Interviewer: An aspartate on a target loop, met by three positively charged binder side chains, marks this site on glucosamine 6-phosphate N-acetyltransferase from Poales.

The target sequence is: MTQTQACFADLATLGDNHYVGVIEDPVSGRILASGSVLIERKFIRGGCKVGHIEDVVVDKAARRIHLGQRIVDHLVHYAKTIGCYKVILDCKPDLRGFYKKCGFVESNVQMALYF

The starting minibinder, 72 residues long, is: MEEKRERVYVTPEQAKKVIEFLIELAKERGKDDRVKLYKKLDYAKALALEEITFKDDNGKRFVWRAFELKEN

Predicted complex (target, then binder):
Amino acid sequence: MTQTQACFADLATLGDNHYVGVIEDPVSGRILASGSVLIERKFIRGGCKVGHIEDVVVDKAARRIHLGQRIVDHLVHYAKTIGCYKVILDCKPDLRGFYKKCGFVESNVQMALYF
Amino acid sequence: MEEKRERVYVTPEQAKKVIEFLIELAKERGKDDRVKLYKKLDYAKALALEEITFKDDNGKRFVWRAFELKEN
């Protein structure tokens, strides 16, 4: 069973795809929330892209339920816009409910080997 | 919620602020590989992708600002 190449990463588009977003208070300029998407180019499945959400933080002093979801929604939208077929992340177990509200499902377990 | 979407070029100062914020955040979280990565980013080459003004339920304004960042 061979999947036909359904999506491609053009060689010209295989460059650095580090997308960062912040939410700022426009009066003070203070960064209240941030997050990033790292784009992984896969050669399996015809060179499709996977977005990795990283470093999502919401300022504790200004924490709001919707700012966290807003950050994630923006990052997901960006990943879709550039052609990622999925977006993944790792989170602490107590954040499962939060990411499920953002539309994520549990998929795998992260394994780490430190040097 | 109403959003005003605008694409602008990022100034070096805006990009520097975000990159420095990311470096400090990575240090606080013990992510040394992220610190090394962010230190390689060239804030003079950052590309603004979008800027969106929005309001929360209380009418307070916020700005979403997104960047594509490149290594030097």

How do they fit together?

Designer: The binder's second strand pairs with a target strand, flanked by contacts from its first strand and two helices. Every structure and binding outcome here is computed, with nothing measured.

Interviewer: What does the binder mutation E68L do?

Designer: Glu68, on the second strand, hydrogen-bonds to target Asn17. The mutant scores level with the start, which remains the current lead. Leucine rests against Asn17, perhaps compensating for the bond.

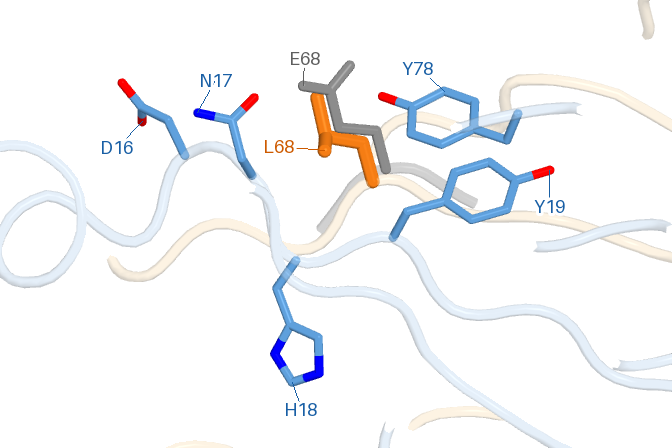
E68L near target Asn17, with the old side chain gray, the new one orange and target residues blue. Only one of the repeated predictions is pictured each time, with dashes for its possible hydrogen bonds; a bond that most other predictions lack is treated as absent in the text.

Interviewer: And R34A, D56T and V63M together?

Designer: Arg34, on the second helix, forms a salt bridge with target Asp55. Asp56, on the first strand, has no steady partner, while Val63 pairs with the backbone of target Glu24 and touches Pro26. This mutant is predicted to bind worse. Its placement is uncertain, so contacts cannot identify the cause.

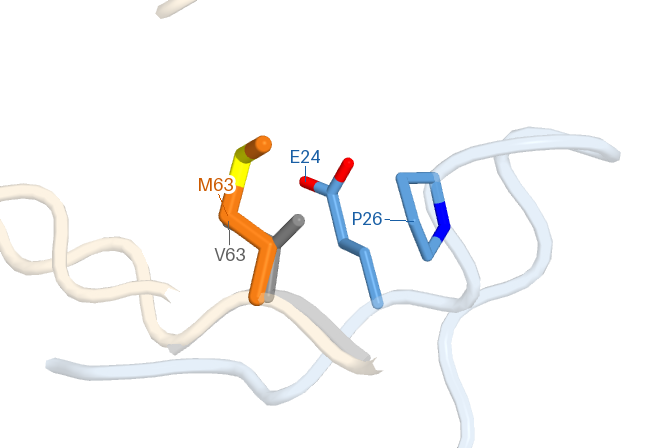
V63M beside target Glu24 and Pro26.

Interviewer: What about V18F, R65H and E68R?

Designer: Val18, on the first helix, touches target Val22. Arg65 pairs with that valine's backbone and bridges to target Glu24, and Glu68 bonds to target Asn17. The combination is predicted to be tolerated, without gain. Phe18 reaches target Ile31, His65 keeps the pairing and hydrogen-bonds to Glu24, and Arg68 bridges to target Asp16. These exchanges may balance out.

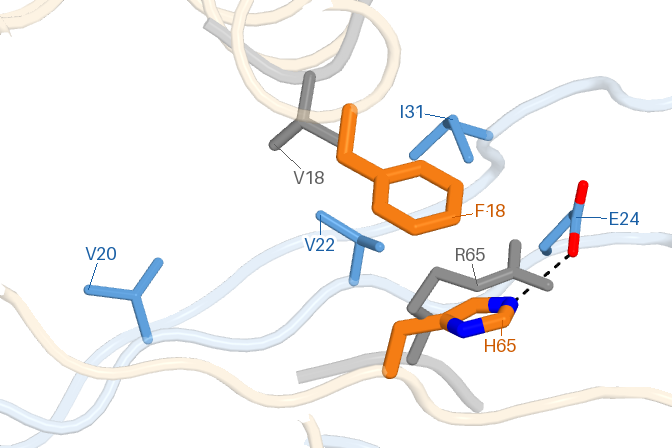
R65H and V18F with target Val22, Glu24 and Ile31.

Interviewer: How do R29K, I52L and F62Y fare?

Designer: Arg29, on the first helix, bridges to target Asp55. On the strands, Ile52 grazes target His74 and Phe62 nestles against target Ile23, Leu32 and Leu67. The modelled interaction is about unchanged. Lys29 only brushes Asp55, Leu52 still grazes His74, and Tyr62 adds target Ile65. Keeping a ring probably preserves that hydrophobic fit.

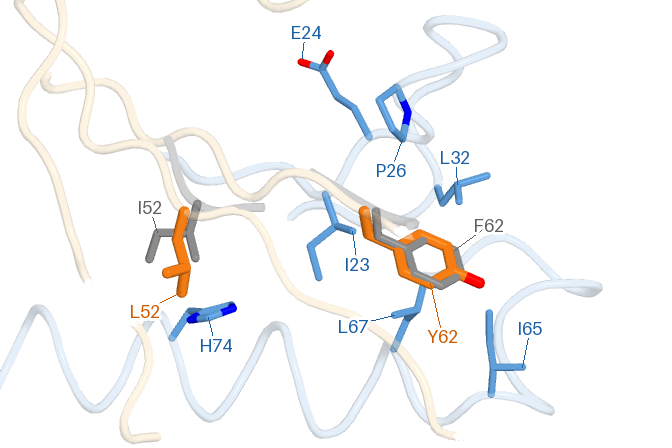
F62Y and I52L among target Ile23, Leu32, Leu67 and His74.

Interviewer: What happens with D56N?

Designer: Asp56 has no lasting target contact, and the mutant scores alongside the current lead. Asparagine just reaches target Ile65, and the lost charge seems unimportant.

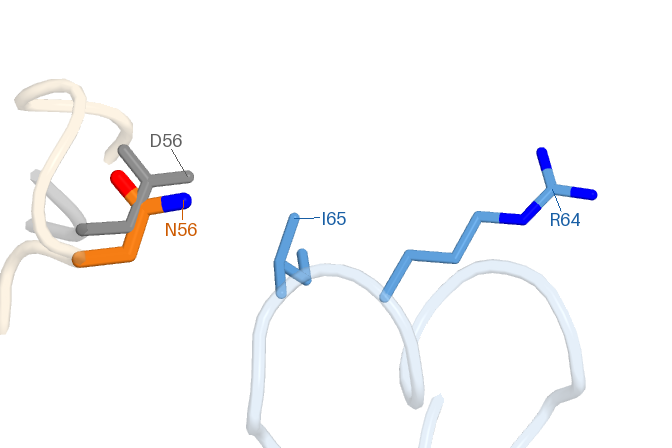
D56N near target Arg64 and Ile65.

Interviewer: And R34L?

Designer: This removes Arg34's salt bridge to target Asp55, and is predicted to be tolerated. Leucine hardly meets Asp55, suggesting the bridge is dispensable, although new contacts with target His77 and Ala12 may compensate.

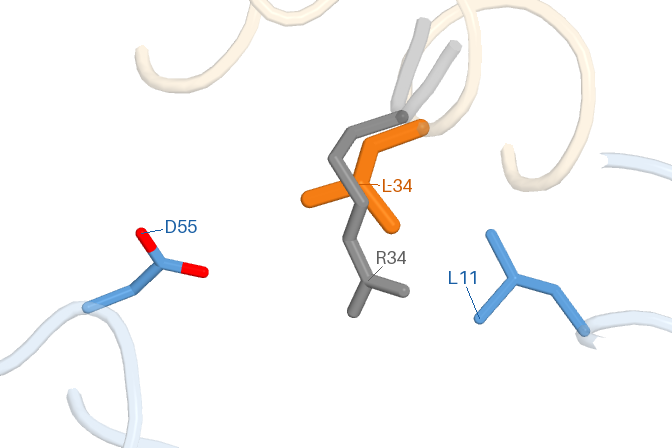
R34L with target Leu11 and Asp55.

Interviewer: What follows from K17E, I52F and F67W?

Designer: Lys17, on the first helix, bridges to target Glu24 and bonds to the backbone of target Gly29. Ile52 grazes target His74, and Phe67 pairs with the backbone of target Val20. The modelled interaction gets weaker. Phe52 and Trp67 gain packing on target His74 and Val22, but Glu17 loses its partners, and bridges to target Arg70 and Asp25 disappear. Repulsion from Glu24 is plausible, though no mutation is isolated.

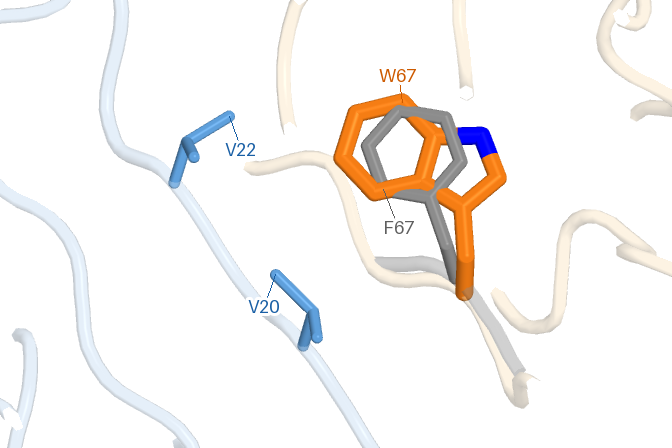
F67W beside target Val20 and Val22.

Interviewer: What about R34H?

Designer: The arginine bridging to target Asp55 is replaced again, and predicted binding holds steady. Histidine hydrogen-bonds to Asp55, while binder Tyr38 leaves target His18. As with leucine, position 34 appears accommodating.

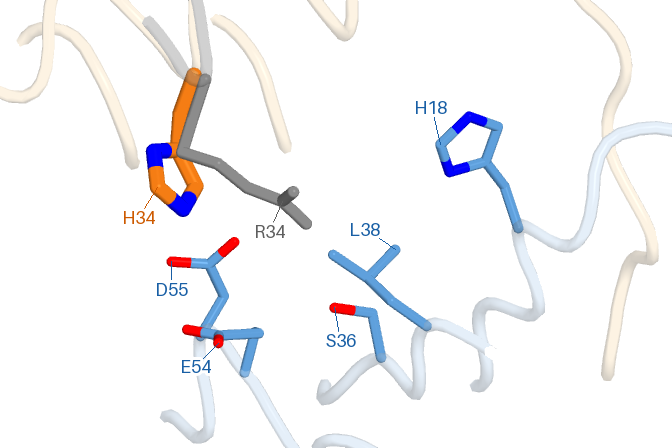
R34H near target His18, Glu54 and Asp55.

Interviewer: And Y38E?

Designer: Tyr38, on the second helix, lies against target His18. The mutation is predicted to be severely damaging, and no reliable binding arrangement emerges. Losing the ring, adding negative charge near target Asp55, or both could be responsible.

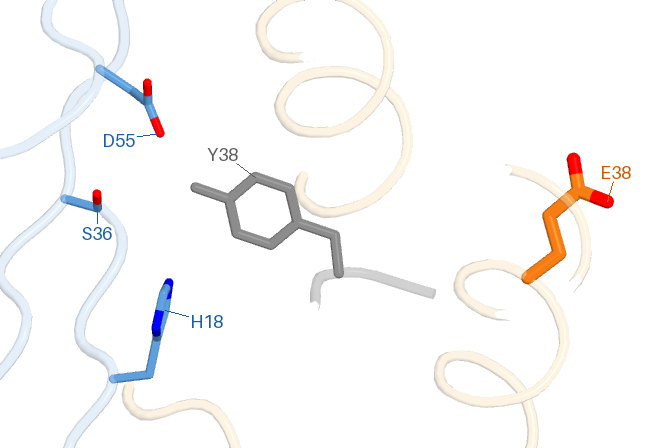
Y38E with target His18, Ser36 and Asp55.

Interviewer: How about F21I, R34H and L49N?

Designer: Phe21, on the first helix, covers target Ile31 and Ser34. Arg34 bridges to target Asp55, and Leu49, on the first strand, touches target Tyr19. This mutant scores far below the current lead and cannot be placed with confidence. Since R34H alone is tolerated, suspicion falls on lost hydrophobic packing at 21, 49 or both.

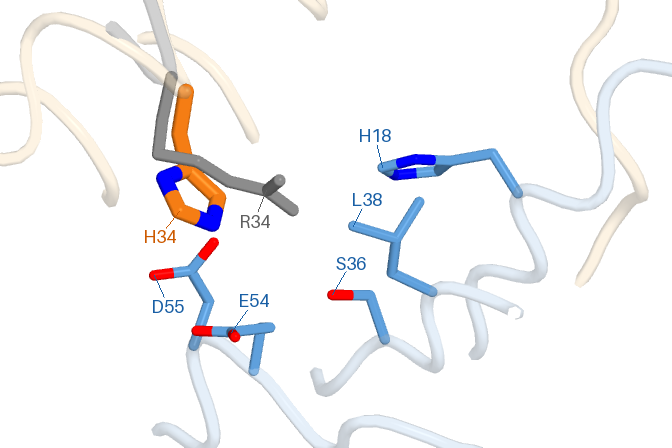
R34H among target His18, Ser36 and Asp55.

Interviewer: What does D57S do?

Designer: Asp57 sits in a loop without a regular target partner. The prediction hardly moves, so the start is still the current lead. Serine finds no partner either, which probably explains the indifference.

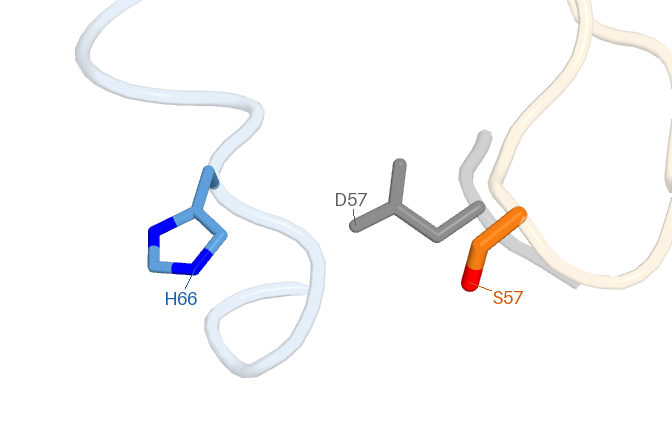
D57S near target His66.

Interviewer: And L25K?

Designer: Leu25, on the first helix, rests on target Val57. The modelled interaction gets much stronger, and this mutant becomes the current lead. Lys25 still touches Val57, binder Arg34 adds packing on target Asp55, and binder Leu41 replaces Tyr38 against target His18. Lysine's hydrocarbon stem may preserve the packing while its charge complements nearby Asp55, though no salt bridge between them appears.

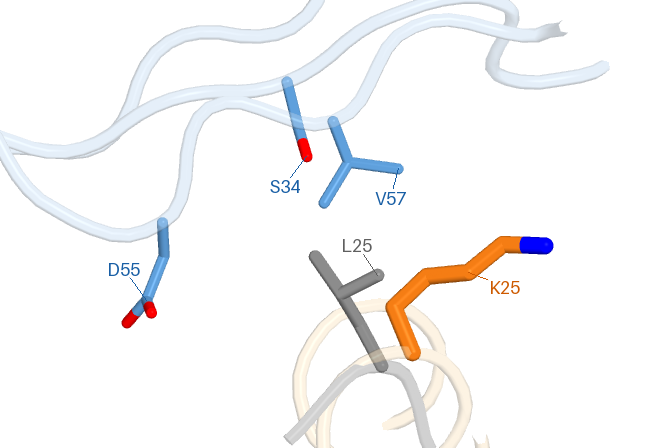
L25K with target Ser34, Asp55 and Val57.

Interviewer: What does F54V do on that background?

Designer: Phe54, on the first strand, contacts target Ile23, Leu67 and Arg70. The mutation is predicted to weaken binding greatly. Valine retains only Arg70, apparently too short to fill the hydrophobic space between the target's strand and helix.

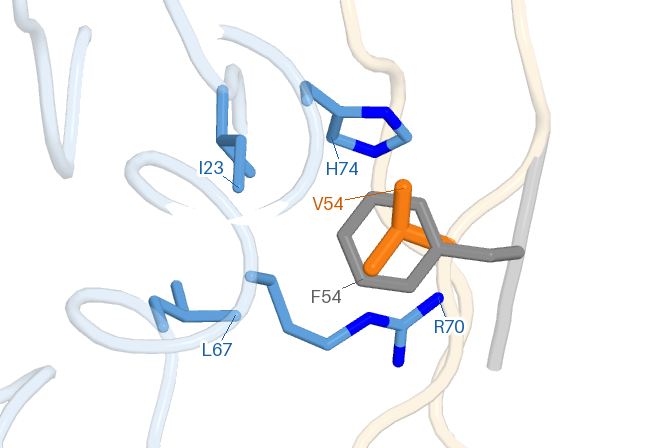
F54V among target Ile23, Leu67 and Arg70.

Interviewer: And V63I, W64L and E71D?

Designer: Val63 meets target Glu24 and Pro26. Beside it, Trp64 spans target Tyr19, Gly21, Val22, Ile71 and His74, while Glu71, in a binder loop, hydrogen-bonds to target His18. The mutant scores about even with the current lead and is not kept. Ile63 preserves valine's contacts, Leu64 touches target Ile23, Ile71 and His74, and Asp71 skims target Asp16. Leucine may supply enough hydrophobic bulk, with new hydrogen bonds elsewhere possibly helping.

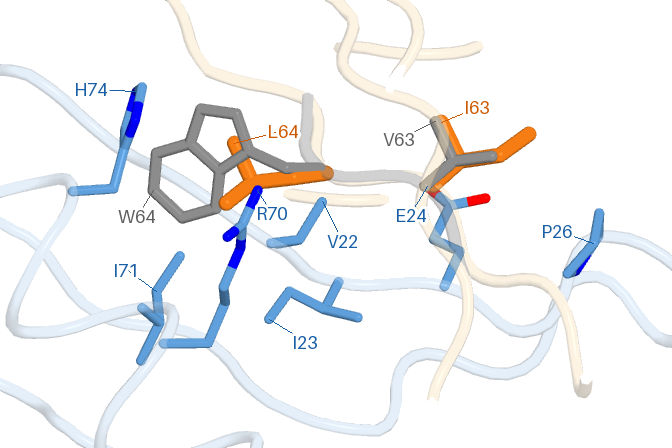
W64L and V63I near target Ile23, Pro26, Ile71 and His74.

Interviewer: What about K25I, R29Y and W64T?

Designer: Lys25 and Arg29 both lean on target Val57, and Trp64 spans the target's strand and helix. This mutant is predicted to bind far worse. Ile25 keeps Val57, Tyr29 has no steady partner, and Thr64 touches only target Ile23 and His74. The packing gained with L25K also vanishes. Losing positive charge or hydrophobic bulk could explain it, but the effects cannot be separated.

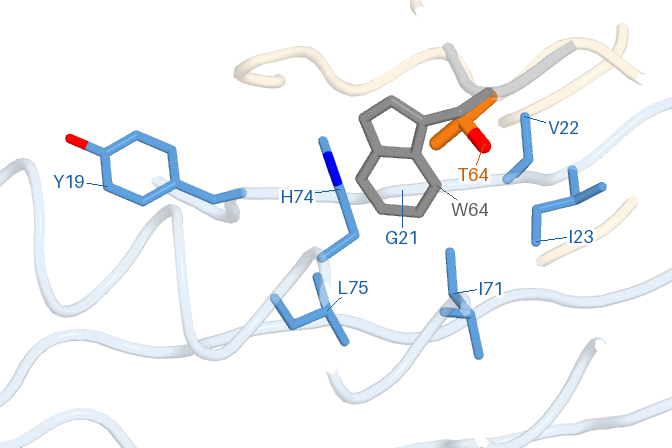
W64T with target Tyr19, Ile23, Ile71 and His74.

Interviewer: How do L22I, L41F and L69F fare?

Designer: Leu22, on the first helix, touches target Val20, and Leu41, in a loop, touches target His18. Leu69, on the second strand, pairs with His18's backbone and also meets Val20. Together they are predicted to be advantageous, and all three enter the current lead. Each keeps its partners, while binder Tyr38, Phe54 and Trp64 gain target Ser36, His74 and Leu75 respectively, and some packing on target Tyr19 goes. The rings may fill space better, but credit belongs to the set.

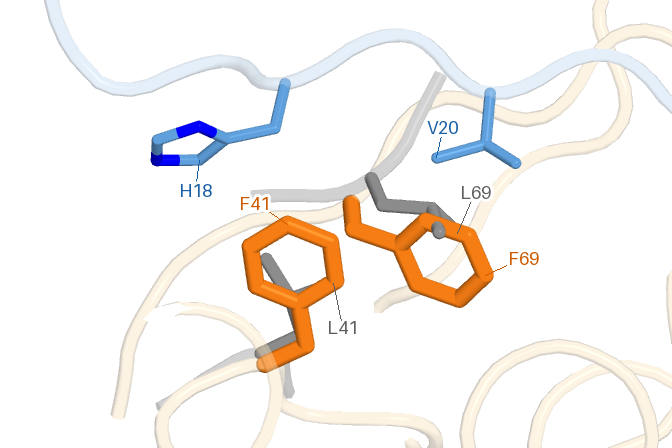
L69F and L41F beside target His18 and Val20.

Interviewer: And R65K?

Designer: In the current lead, Arg65 pairs with the backbone of target Val22. The mutant scores far below it. Lysine keeps that pairing and even adds a salt bridge to target Glu24, while binder Glu68 loses packing on target Asn17 and Glu71 releases target His18. The local contacts do not explain so large a drop.

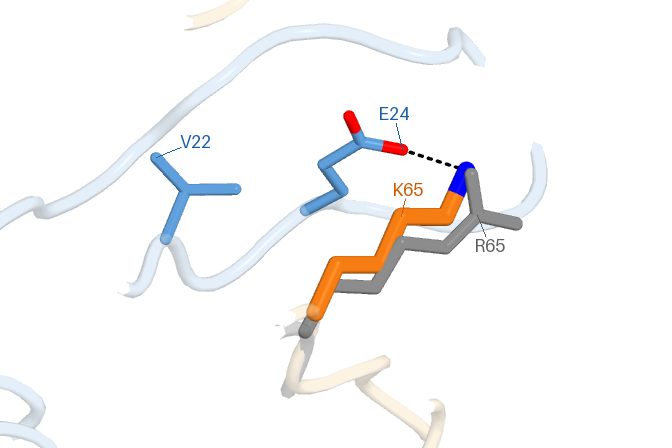
R65K with target Val22 and Glu24.

Interviewer: Which design comes out best overall?

Designer: The one carrying L22I, L25K, L41F and L69F, which has a confidently modelled interface and is predicted to bind far better than the start.

Its sequence is: MEEKRERVYVTPEQAKKVIEFIIEKAKERGKDDRVKLYKKFDYAKALALEEITFKDDNGKRFVWRAFEFKEN

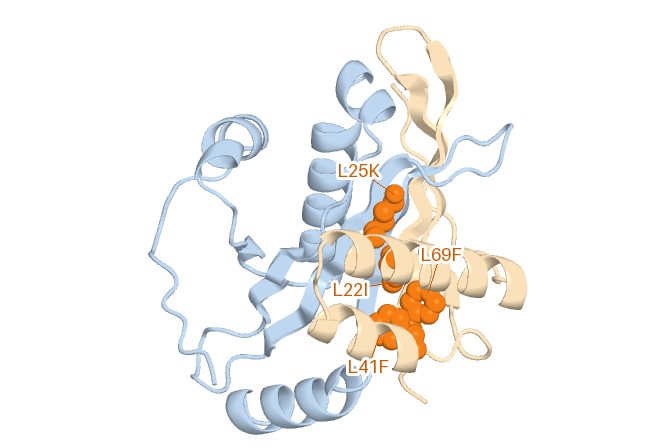
The final complex, with the target pale blue, the binder pale orange and side chains differing from the start as orange spheres.

Interviewer: So what does this target want from a binder?

Designer: The predictions favor a strand whose positions 63, 65, 67 and 69 pair with the backbones of target Glu24, Val22, Val20 and His18. Beside it, they favor Phe54, an aromatic at 62 and a sizeable hydrophobe at 64, covering the patch around target Ile23, Leu67 and Ile71. Binder Ile22, Phe41 and Phe69, as a set, suit target His18 and Val20. Near target Asp55 and Val57, Lys25 and Tyr38 are preferred, while binder positions 34, 56, 57 and 68 allow some variety.

They disfavor valine at 54, glutamate at 38 and lysine in place of Arg65. With less certainty, because those mutations come in groups, they also argue for keeping the binder's Lys17, Phe21 and Leu49.